# Pairing a strand and packing a helix against an archaeal DsrE protein

The surface covered on this archaeal DsrE family protein has two neighboring parts: the exposed edge of a β-sheet, and a largely nonpolar patch along a helix, with an acidic residue at one end. A 71-residue minibinder lays its first strand along the sheet edge and its long helix across the patch.

Target sequence: MRSVFYLLDSAPYGSEKALGLLNAAAASLGKMEVTVGLYGDGVYLALRGQDSKGLGVPNLAEILYAYGEMRVVAHEPSLAKRGLFCEGLIETVELADEEAFLKAVKESDCLILL

Starting binder sequence: KIIVLTINFDEDFTELTVSRDGDEFPGKFRVEDDPSLTEEDREFIEDIAEIFRPLLRVFRRYRRRRRLLLQ

Co-folded model of the target and the binder:
């Protein structure tokens, strides 16, 4: 089975990229091995707690909860630059330093850019 | 070697184009014209393209708004 890496590098609610990418990633499940990589402003998708407070916060995080088969990897330097810590993240999100993140990309058969 | 695909919608957001980075100007290069791809690779890429096709409405809405704002 081939593997696909979907790179989200923009803020989840400021662009159609996150919605479209997550729907495409979910639709790829069962056909391909799926990794979603969160980079730069895309790491905000990994935040927990805000969504559960009834603030009208994004239902995009619900896609992550609904599709546990999807590997989600957050670029740790991007999180650090934004002052985001692992305690505030969705539990299933994997943290990767620069080398580990690049390795995850390079191990995939296909990298998807929007 | 990794296949890199850029997913593009046309300016009117009515058609999907999948392109592969592989020359001096990424995005000039159409997947169906790449002789280095096997038939299995082309079938895989077509599966990806078909996943994106129903999402045209989502991308059309956001891309139109972004284009009007201009950065």
């Amino acid at each position: 089975m081939r593997s696909v890496f979907y790179l989200l590098d923009s803020a989840p609610y400021g662009s159609e990229k996150a919605l479209g990418l997550l729907n495409a990633a979910a639709a790829s499940l069962g056909k391909m091995e799926v990794t979603v990589g969160l980079y730069g402003d895309g790491v905000y998708l990994a935040l927990r707690g805000q969504d559960s407070k009834g603030l009208g916060v994004p239902n995009l995080a619900e896609i992550l909860y609904a599709y546990g088969e999807m590997r989600v990897v957050a670029h740790e330097p991007s999180l650090a630059k934004r002052g985001l810590f692992c305690e505030g993240l969705i539990e299933t999100v994997e943290l990767a330093d620069e080398e580990a993140f690049l390795k995850a990309v390079k191990e995939s058969d296909c990298l998807i850019l929007l | 070697k990794i296949i890199v695909l850029t997913i593009n919608f046309d300016e009117d957001f009515t058609e999907l184009t999948v392109s592969r980075d592989g020359d001096e100007f990424p995005g000039k290069f159409r997947v169906e014209d790449d002789p280095s791809l096997t038939e299995e690779d082309r079938e895989f890429i077509e599966d990806i393209a078909e996943i994106f096709r129903p999402l045209l409405r989502v991308f059309r809405r956001y891309r139109r708004r972004r284009r009007l704002l201009l950065q």

The sheet edge runs from target D109 to L113, and the patch follows the target helix from E16 to S28. All structures and binding effects here come from computational prediction, and none has been measured. Each design modifies the parent, meaning the best design so far, and every change is made in the binder.

## 1. Y62F

Y62, on the binder helix, rests against target S15, E16 and L19. The computed result for Y62F is essentially unaltered binding, so the parent stays. Phenylalanine keeps those contacts and adds target V57, suggesting that the hydroxyl contributes little.

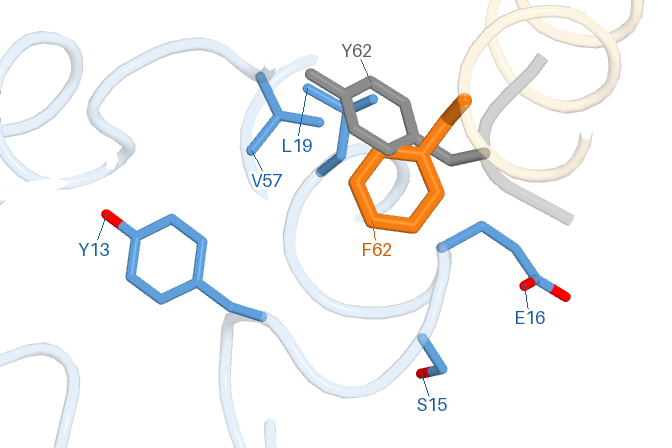
Y62F near target Y13, S15, E16, L19 and V57, with the old side chain gray, the new one orange and target residues blue. Here and below, any dashes link polar atoms that lie close in one sampled model; the text counts only contacts that most of the models share.

## 2. I2L, I3M and D41N

Binder I2, just before the strand, touches target V105, S108, C110 and L111. I3 makes backbone hydrogen bonds to target D109 and L111 and packs against C110, while D41 on the helix forms a salt bridge with target R2.

With these changes, predicted binding comes out stronger, and this design becomes the parent. L2 touches only C110 and L111, M3 preserves the strand pairing, and N41 hydrogen-bonds to target R2. Binder R66 now reaches target G14, while R63 stops packing against E16. These contacts do not explain the gain, and no single change can take the credit.

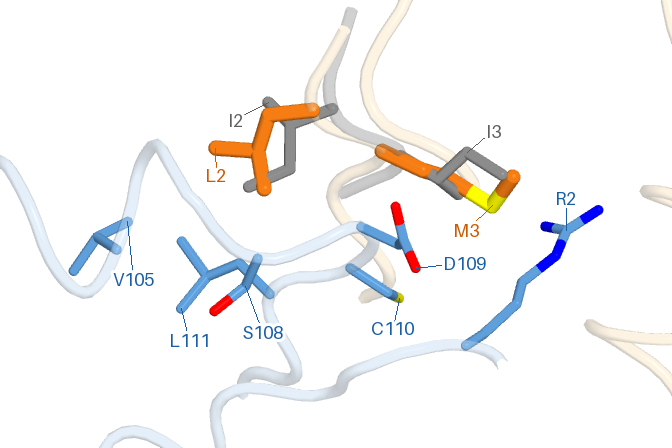
I2L and I3M beside target V105, S108, D109, C110 and L111.

## 3. R30D

R30 sits in a binder loop with no lasting target contact. Predicted binding strength for R30D seems level with the parent, which is kept. Aspartate also stays clear of the target, probably explaining why reversing the charge matters so little. Binder R65 loses its hydrogen bond to the backbone of target G56 at no evident cost.

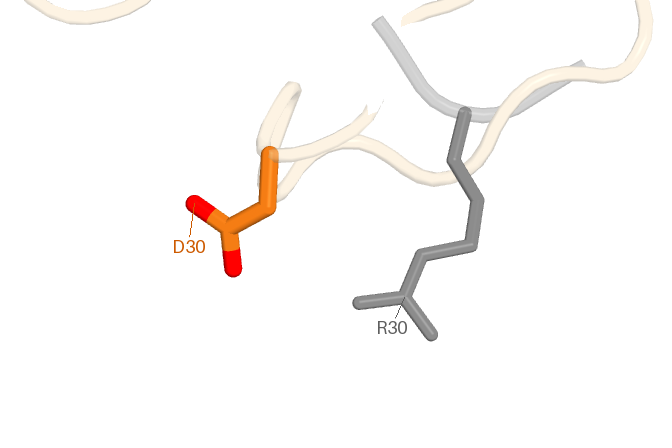
R30D, with no target residue near enough to draw.

## 4. K1N, V4K and Y62K

Binder K1 grazes target D109, and binder V4 packs against target L111 and L113. In this parent, Y62 touches target S15, E16, L19 and V57 and hydrogen-bonds to the backbone of Y13.

The changes yield a binder predicted to grip less firmly, and they are dropped. N1 still grazes D109, but K4 loses L113 and K62 retains only E16. Placing a charge beside the sheet's leucines is a plausible cost, though it cannot be separated from the other changes.

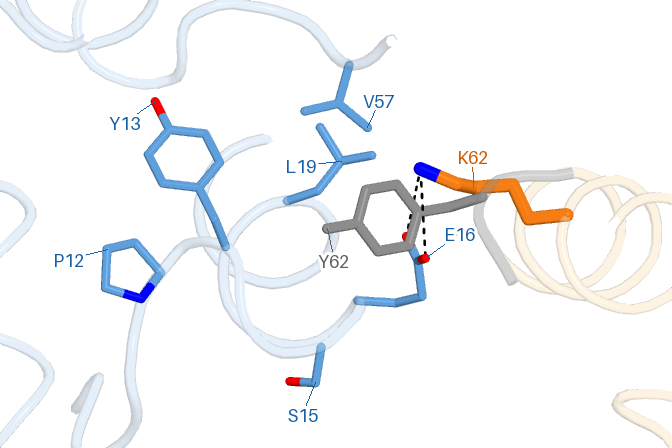
Y62K near target Y13, S15, E16, L19 and V57.

## 5. N41W

Binder N41 hydrogen-bonds to target R2. For N41W, the calculation gives about the same binding, and the parent stands. Tryptophan replaces that bond with packing against target R2 and D109. The position appears roomy and undemanding.

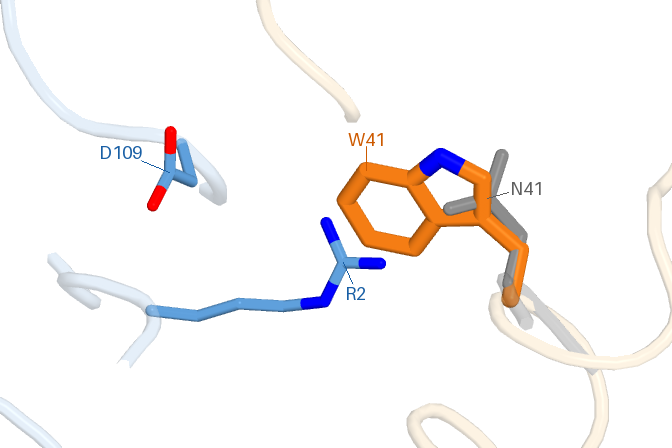
N41W beside target R2 and D109.

## 6. F52M, Y62H and L69M

On the binder helix, F52 nestles among target Y6, A24, I112 and L114. Y62 covers the area around target E16, and L69 touches target L55.

With all three changes, modelled binding is about equal to the parent's, and none is kept. M52 holds its neighbors except L114, H62 touches only E16, and M69 has no steady partner. Methionine probably supplies enough nonpolar bulk at 52, and much of Y62's contact seems dispensable.

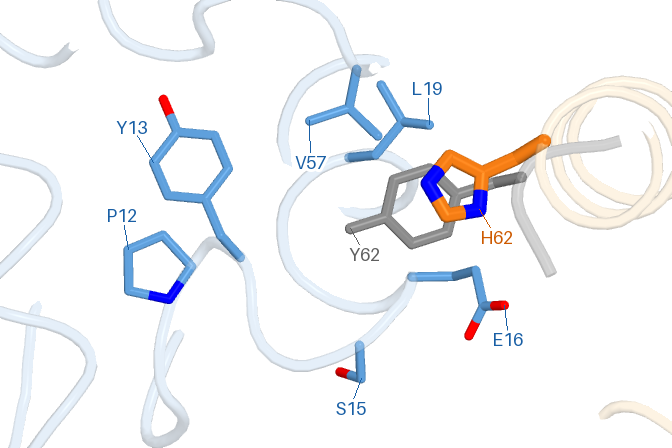
Y62H near target Y13, S15, E16, L19 and V57.

## 7. F13Q, E40F and F52Y

Binder F13 packs against target E16 from a loop, E40 forms a salt bridge with target R2, and F52 occupies the nonpolar site by target I112.

Expected binding strength for this variant is far below the parent's, so it is discarded. The model cannot place the binder reliably, leaving no new contacts to interpret. Burying a tyrosine hydroxyl at 52 could be costly, but so could losing F13's ring or E40's charge.

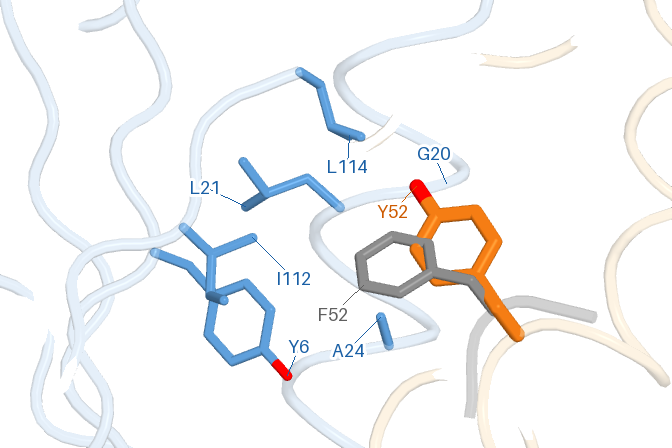
F52Y with target Y6, G20, L21, A24, I112 and L114.

## 8. L5M

Binder L5 pairs through its backbone with target L111 and L113, and its side chain meets C110 and I112. L5M yields a binder predicted to hold the target less firmly, so leucine stays.

Methionine keeps all those partners, although distant binder R66 loses target G14. The contacts offer no clear explanation. Leucine's particular shape may simply fit this spot better.

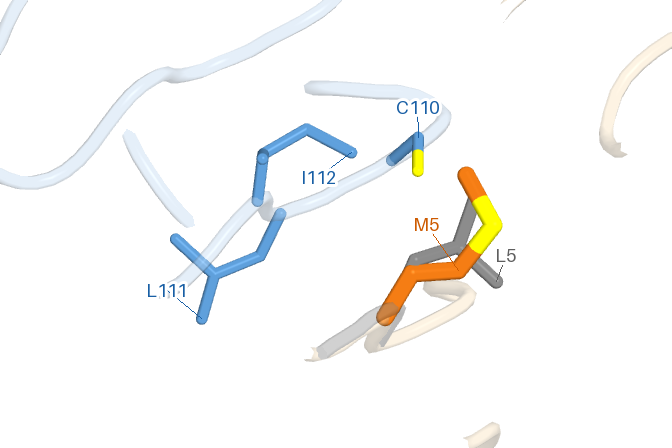
L5M beside target C110, L111 and I112.

## 9. V4I, F59S and Y62S

Binder V4 lies against target L111 and L113. On the helix, F59 covers target E16 and G20, with Y62 a turn further along. Computed binding is much weaker for this combination, and the parent is retained.

I4 keeps both leucine contacts, but S59 only brushes E16 and S62 has no steady contact. Binder R63 also loses its salt bridge to E16, and V58 loses target L19. Replacing neighboring rings with small polar groups probably leaves this patch poorly covered, though V4I may contribute.

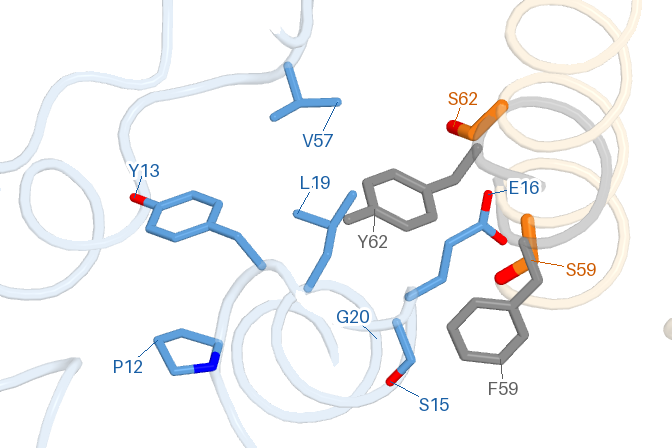
F59S and Y62S near target S15, E16, L19, G20 and V57.

## 10. L5W, I7L and R63Y

Binder L5 and I7 flank target I112, with L5 also touching C110 and I7 touching L114. R63 forms a salt bridge with target E16. With these changes, predicted binding comes out far weaker, and they are left behind.

The strand stays paired and L7 keeps its partners, but W5 loses I112 and Y63 makes no lasting contact. Binder E40 also loses its salt bridge to target R2. An oversized residue at 5 and the missing charge at 63 are both plausible causes.

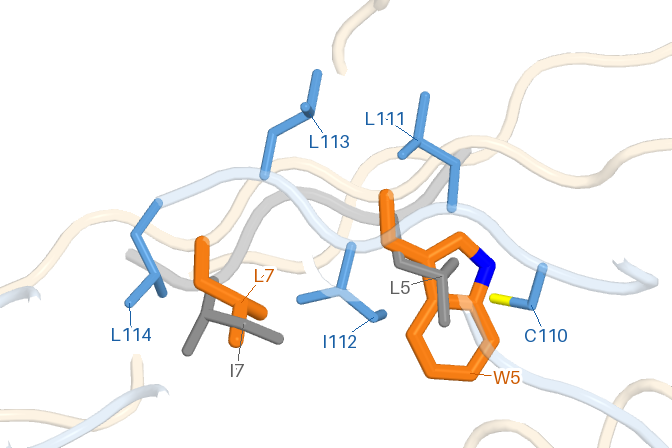
L5W and I7L along target C110 through L114.

## 11. L69K

L69, near the end of the binder helix, touches target L55. Modelled binding strength for L69K is level with the parent, which stays. Lysine rests against target G56 instead. This peripheral position probably leaves its charge exposed to water.

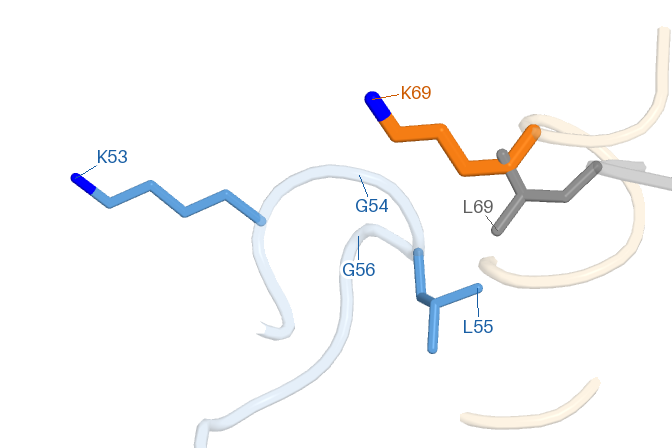
L69K beside target K53, G54, L55 and G56.

## 12. L55Y, R63K and L69D

Binder L55 packs against target G20, N23 and A24. Binder R63 pairs with target E16, and L69 touches the target's own L55. The changes yield a binder with a weaker predicted grip, and are not carried forward.

Y55 retains only N23, while K63 and D69 have no steady contacts. Tyrosine may fit poorly where leucine lay close over glycine and alanine. Lysine also fails to reproduce arginine's salt bridge despite sharing its charge, so the cause remains uncertain.

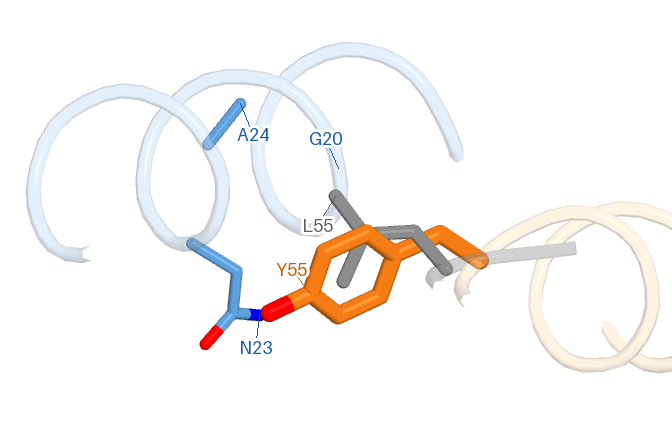
Binder L55Y near target G20, N23 and A24.

## 13. K1R, L2R and L5K

Binder K1 lightly touches target D109, L2 packs against C110 and L111, and L5 meets C110 and I112. Computed binding for this set is far weaker, so the parent remains.

No dependable arrangement of the complex emerges. The changes at 2 and 5 both put positive charges against nonpolar surface, where shedding water would be costly. That probably matters more than the conservative K1R.

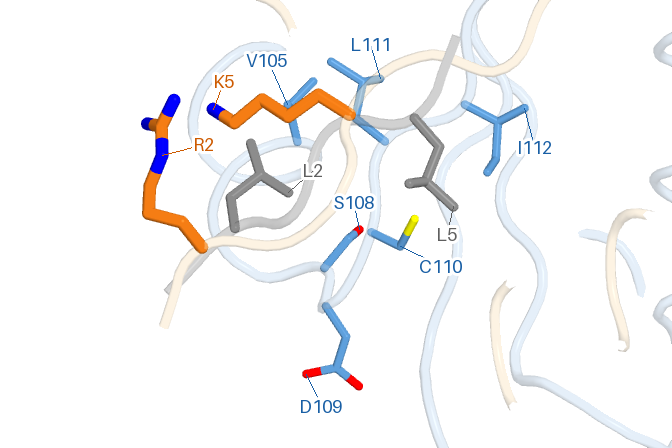
L2R and L5K overlaid on the parent's pose, near target V105, C110, L111 and I112.

## 14. I7H

Binder I7 hydrogen-bonds through its backbone to target L113 and packs against I112 and L114. With I7H, predicted binding is much weaker, and isoleucine is kept.

The binder's position on the target becomes uncertain. This lone change suggests that a flat, polar ring is a poor substitute for an aliphatic side chain between these nonpolar neighbors.

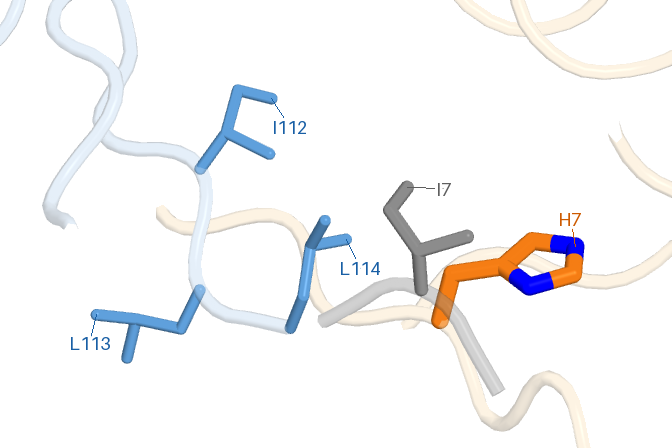
I7H beside target I112, L113 and L114.

## 15. F59M

Binder F59 covers target E16 and G20. Predicted binding strength for F59M is higher than the parent's, making this design the new parent.

Methionine keeps both contacts, and binder R63 now packs against E16 as well as pairing with its charge. Meanwhile, binder L55 loses target G20 and Y62 loses its hydrogen bond to Y13. A long, flexible nonpolar chain may follow this shallow surface better than a rigid ring.

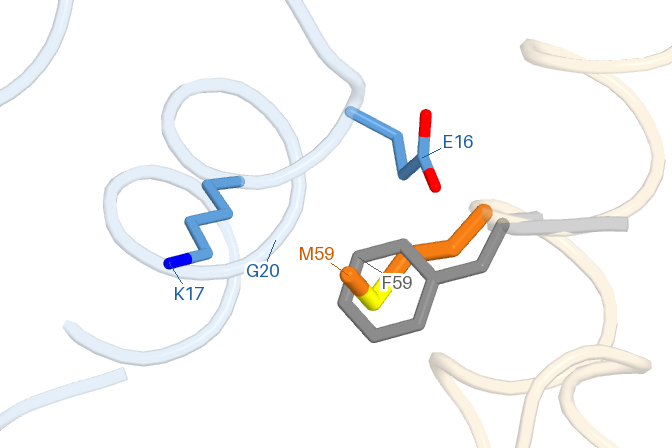
F59M near target E16, K17 and G20.

## 16. V4I, N41D and V58Q

Binder V4 touches target L111 and L113. In the current parent, N41 has no steady contact and V58 just brushes target L19. The changes yield a binder expected to grip less firmly, and the parent is kept.

I4 retains its partners, D41 forms a salt bridge with target R2, and Q58 packs against L19. However, binder I7 loses target I112, F9 shifts from L114 to E16, and F13 loses E16. The larger residue at 4 may disturb how the strand sits.

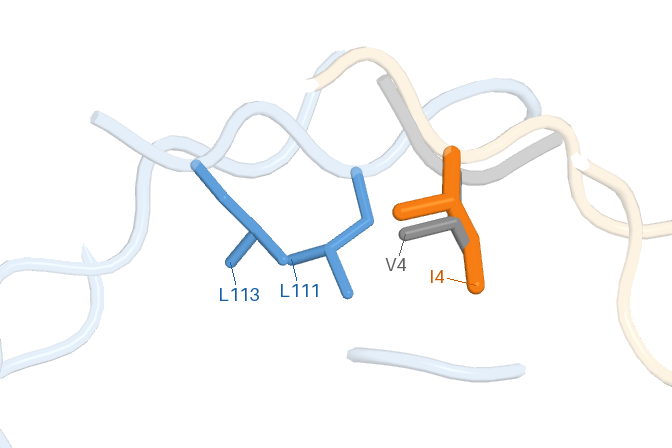
Binder V4I beside target L111 and L113.

## 17. I7L, N41D and V58Q

Binder I7 packs against target I112 and L114, while N41 and V58 make little or no contact. The computed outcome is roughly unaltered binding, so these changes are not adopted.

L7 loses I112 but keeps L114 and the backbone bond to L113. D41 and Q58 again reach target R2 and L19. Since design 16 shares those two changes, V4I looks the likelier source of its predicted loss. Leucine's apparent tolerance at 7 also points toward L5W or R63Y in design 10.

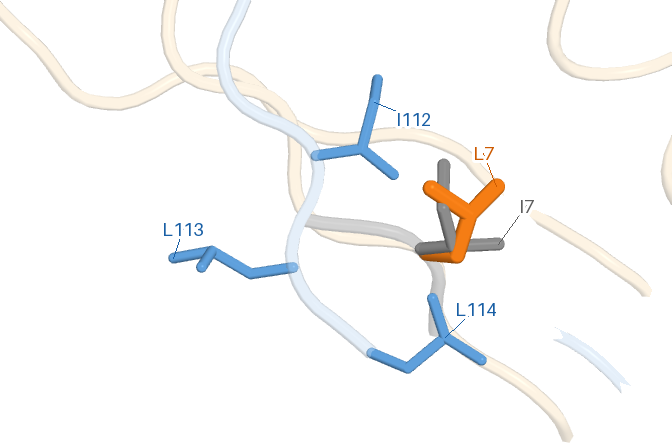
I7L beside target I112, L113 and L114.

## 18. F9M, M59T and R65K

Binder F9 packs against target L114 from the strand, M59 covers E16 and G20, and R65 hydrogen-bonds to the backbone of G56. With these changes, modelled binding comes out far weaker, and they are dropped.

K65 preserves its hydrogen bond, but M9 barely reaches L114 and T59 loses G20. As with serine in design 9, a short polar residue at 59 may leave the target helix uncovered, though F9M could share the blame.

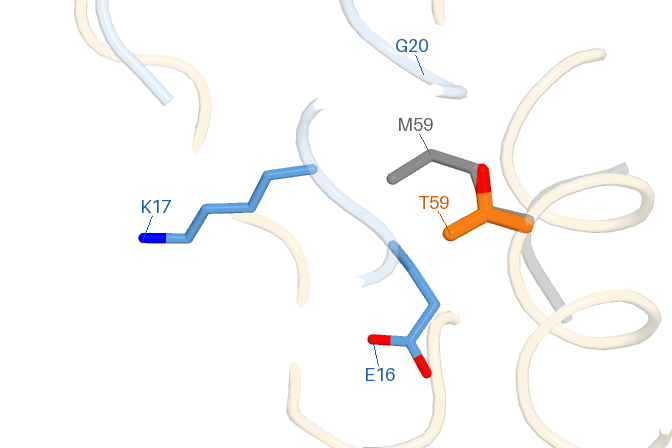
M59T near target E16, K17 and G20.

## 19. K1H, L5V and F9H

Binder K1 grazes target D109, L5 packs against C110 within the paired strand, and F9 touches L114. Predicted binding strength for this variant is lower, so the parent stays.

H1 still grazes D109, V5 touches C110 and I112, and H9 keeps L114 while touching K17 and hydrogen-bonding to E16. But binder F13 loses E16, and binder D10 comes close to that like-charged residue. Repulsion there, or a poorer fit at 5, may outweigh the added contacts.

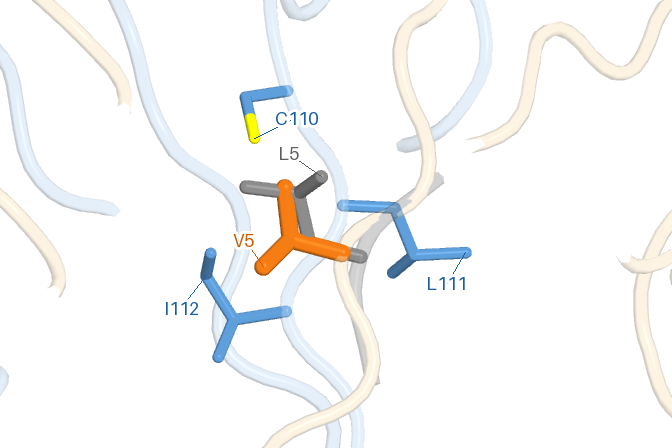
L5V beside target C110, L111 and I112.

## What this target wants

The best design is design 15, which carries I2L, I3M, D41N and F59M and is predicted to bind far better than the starting binder, with a confidently modelled interface.

Final binder sequence: KLMVLTINFDEDFTELTVSRDGDEFPGKFRVEDDPSLTEENREFIEDIAEIFRPLLRVMRRYRRRRRLLLQ

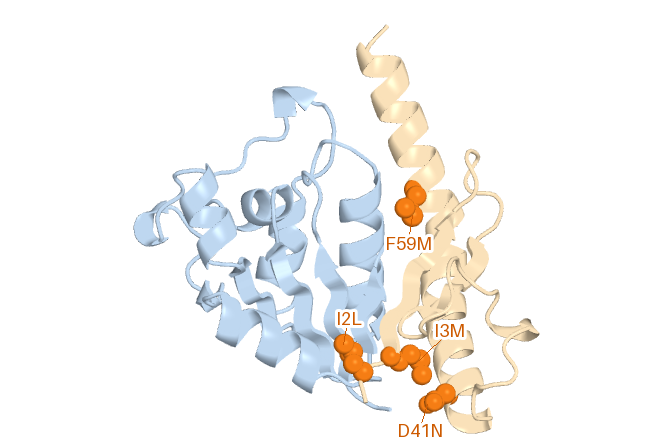
The final complex, with the target pale blue, the binder pale orange and side chains that differ from the start as orange spheres.

The predictions favor a nonpolar binder strand whose residues 3, 5 and 7 pair with the backbone of target D109, L111 and L113. They prefer leucine at 5, where even methionine falls short, and isoleucine or leucine at 7. Valine at 4 and phenylalanine at 9 look worth keeping, although neither was changed alone.

On the binder helix, F44, I48, I51, F52 and L55 form the nonpolar face, the first three untested. Methionine is favored over phenylalanine at 59, above target G20, and appears tolerated at 52. Every design replacing R63, the partner of target E16, fares worse, though always alongside other changes. Positions 30, 41 and 69 are permissive, and 62 accepts other aromatic rings.

The predictions argue against charged or polar side chains on the strand's nonpolar contacts and, less directly, against short polar residues at 59 and tyrosine at 52 or 55. They favor a close nonpolar fit over simply adding hydrogen bonds or salt bridges at the rim.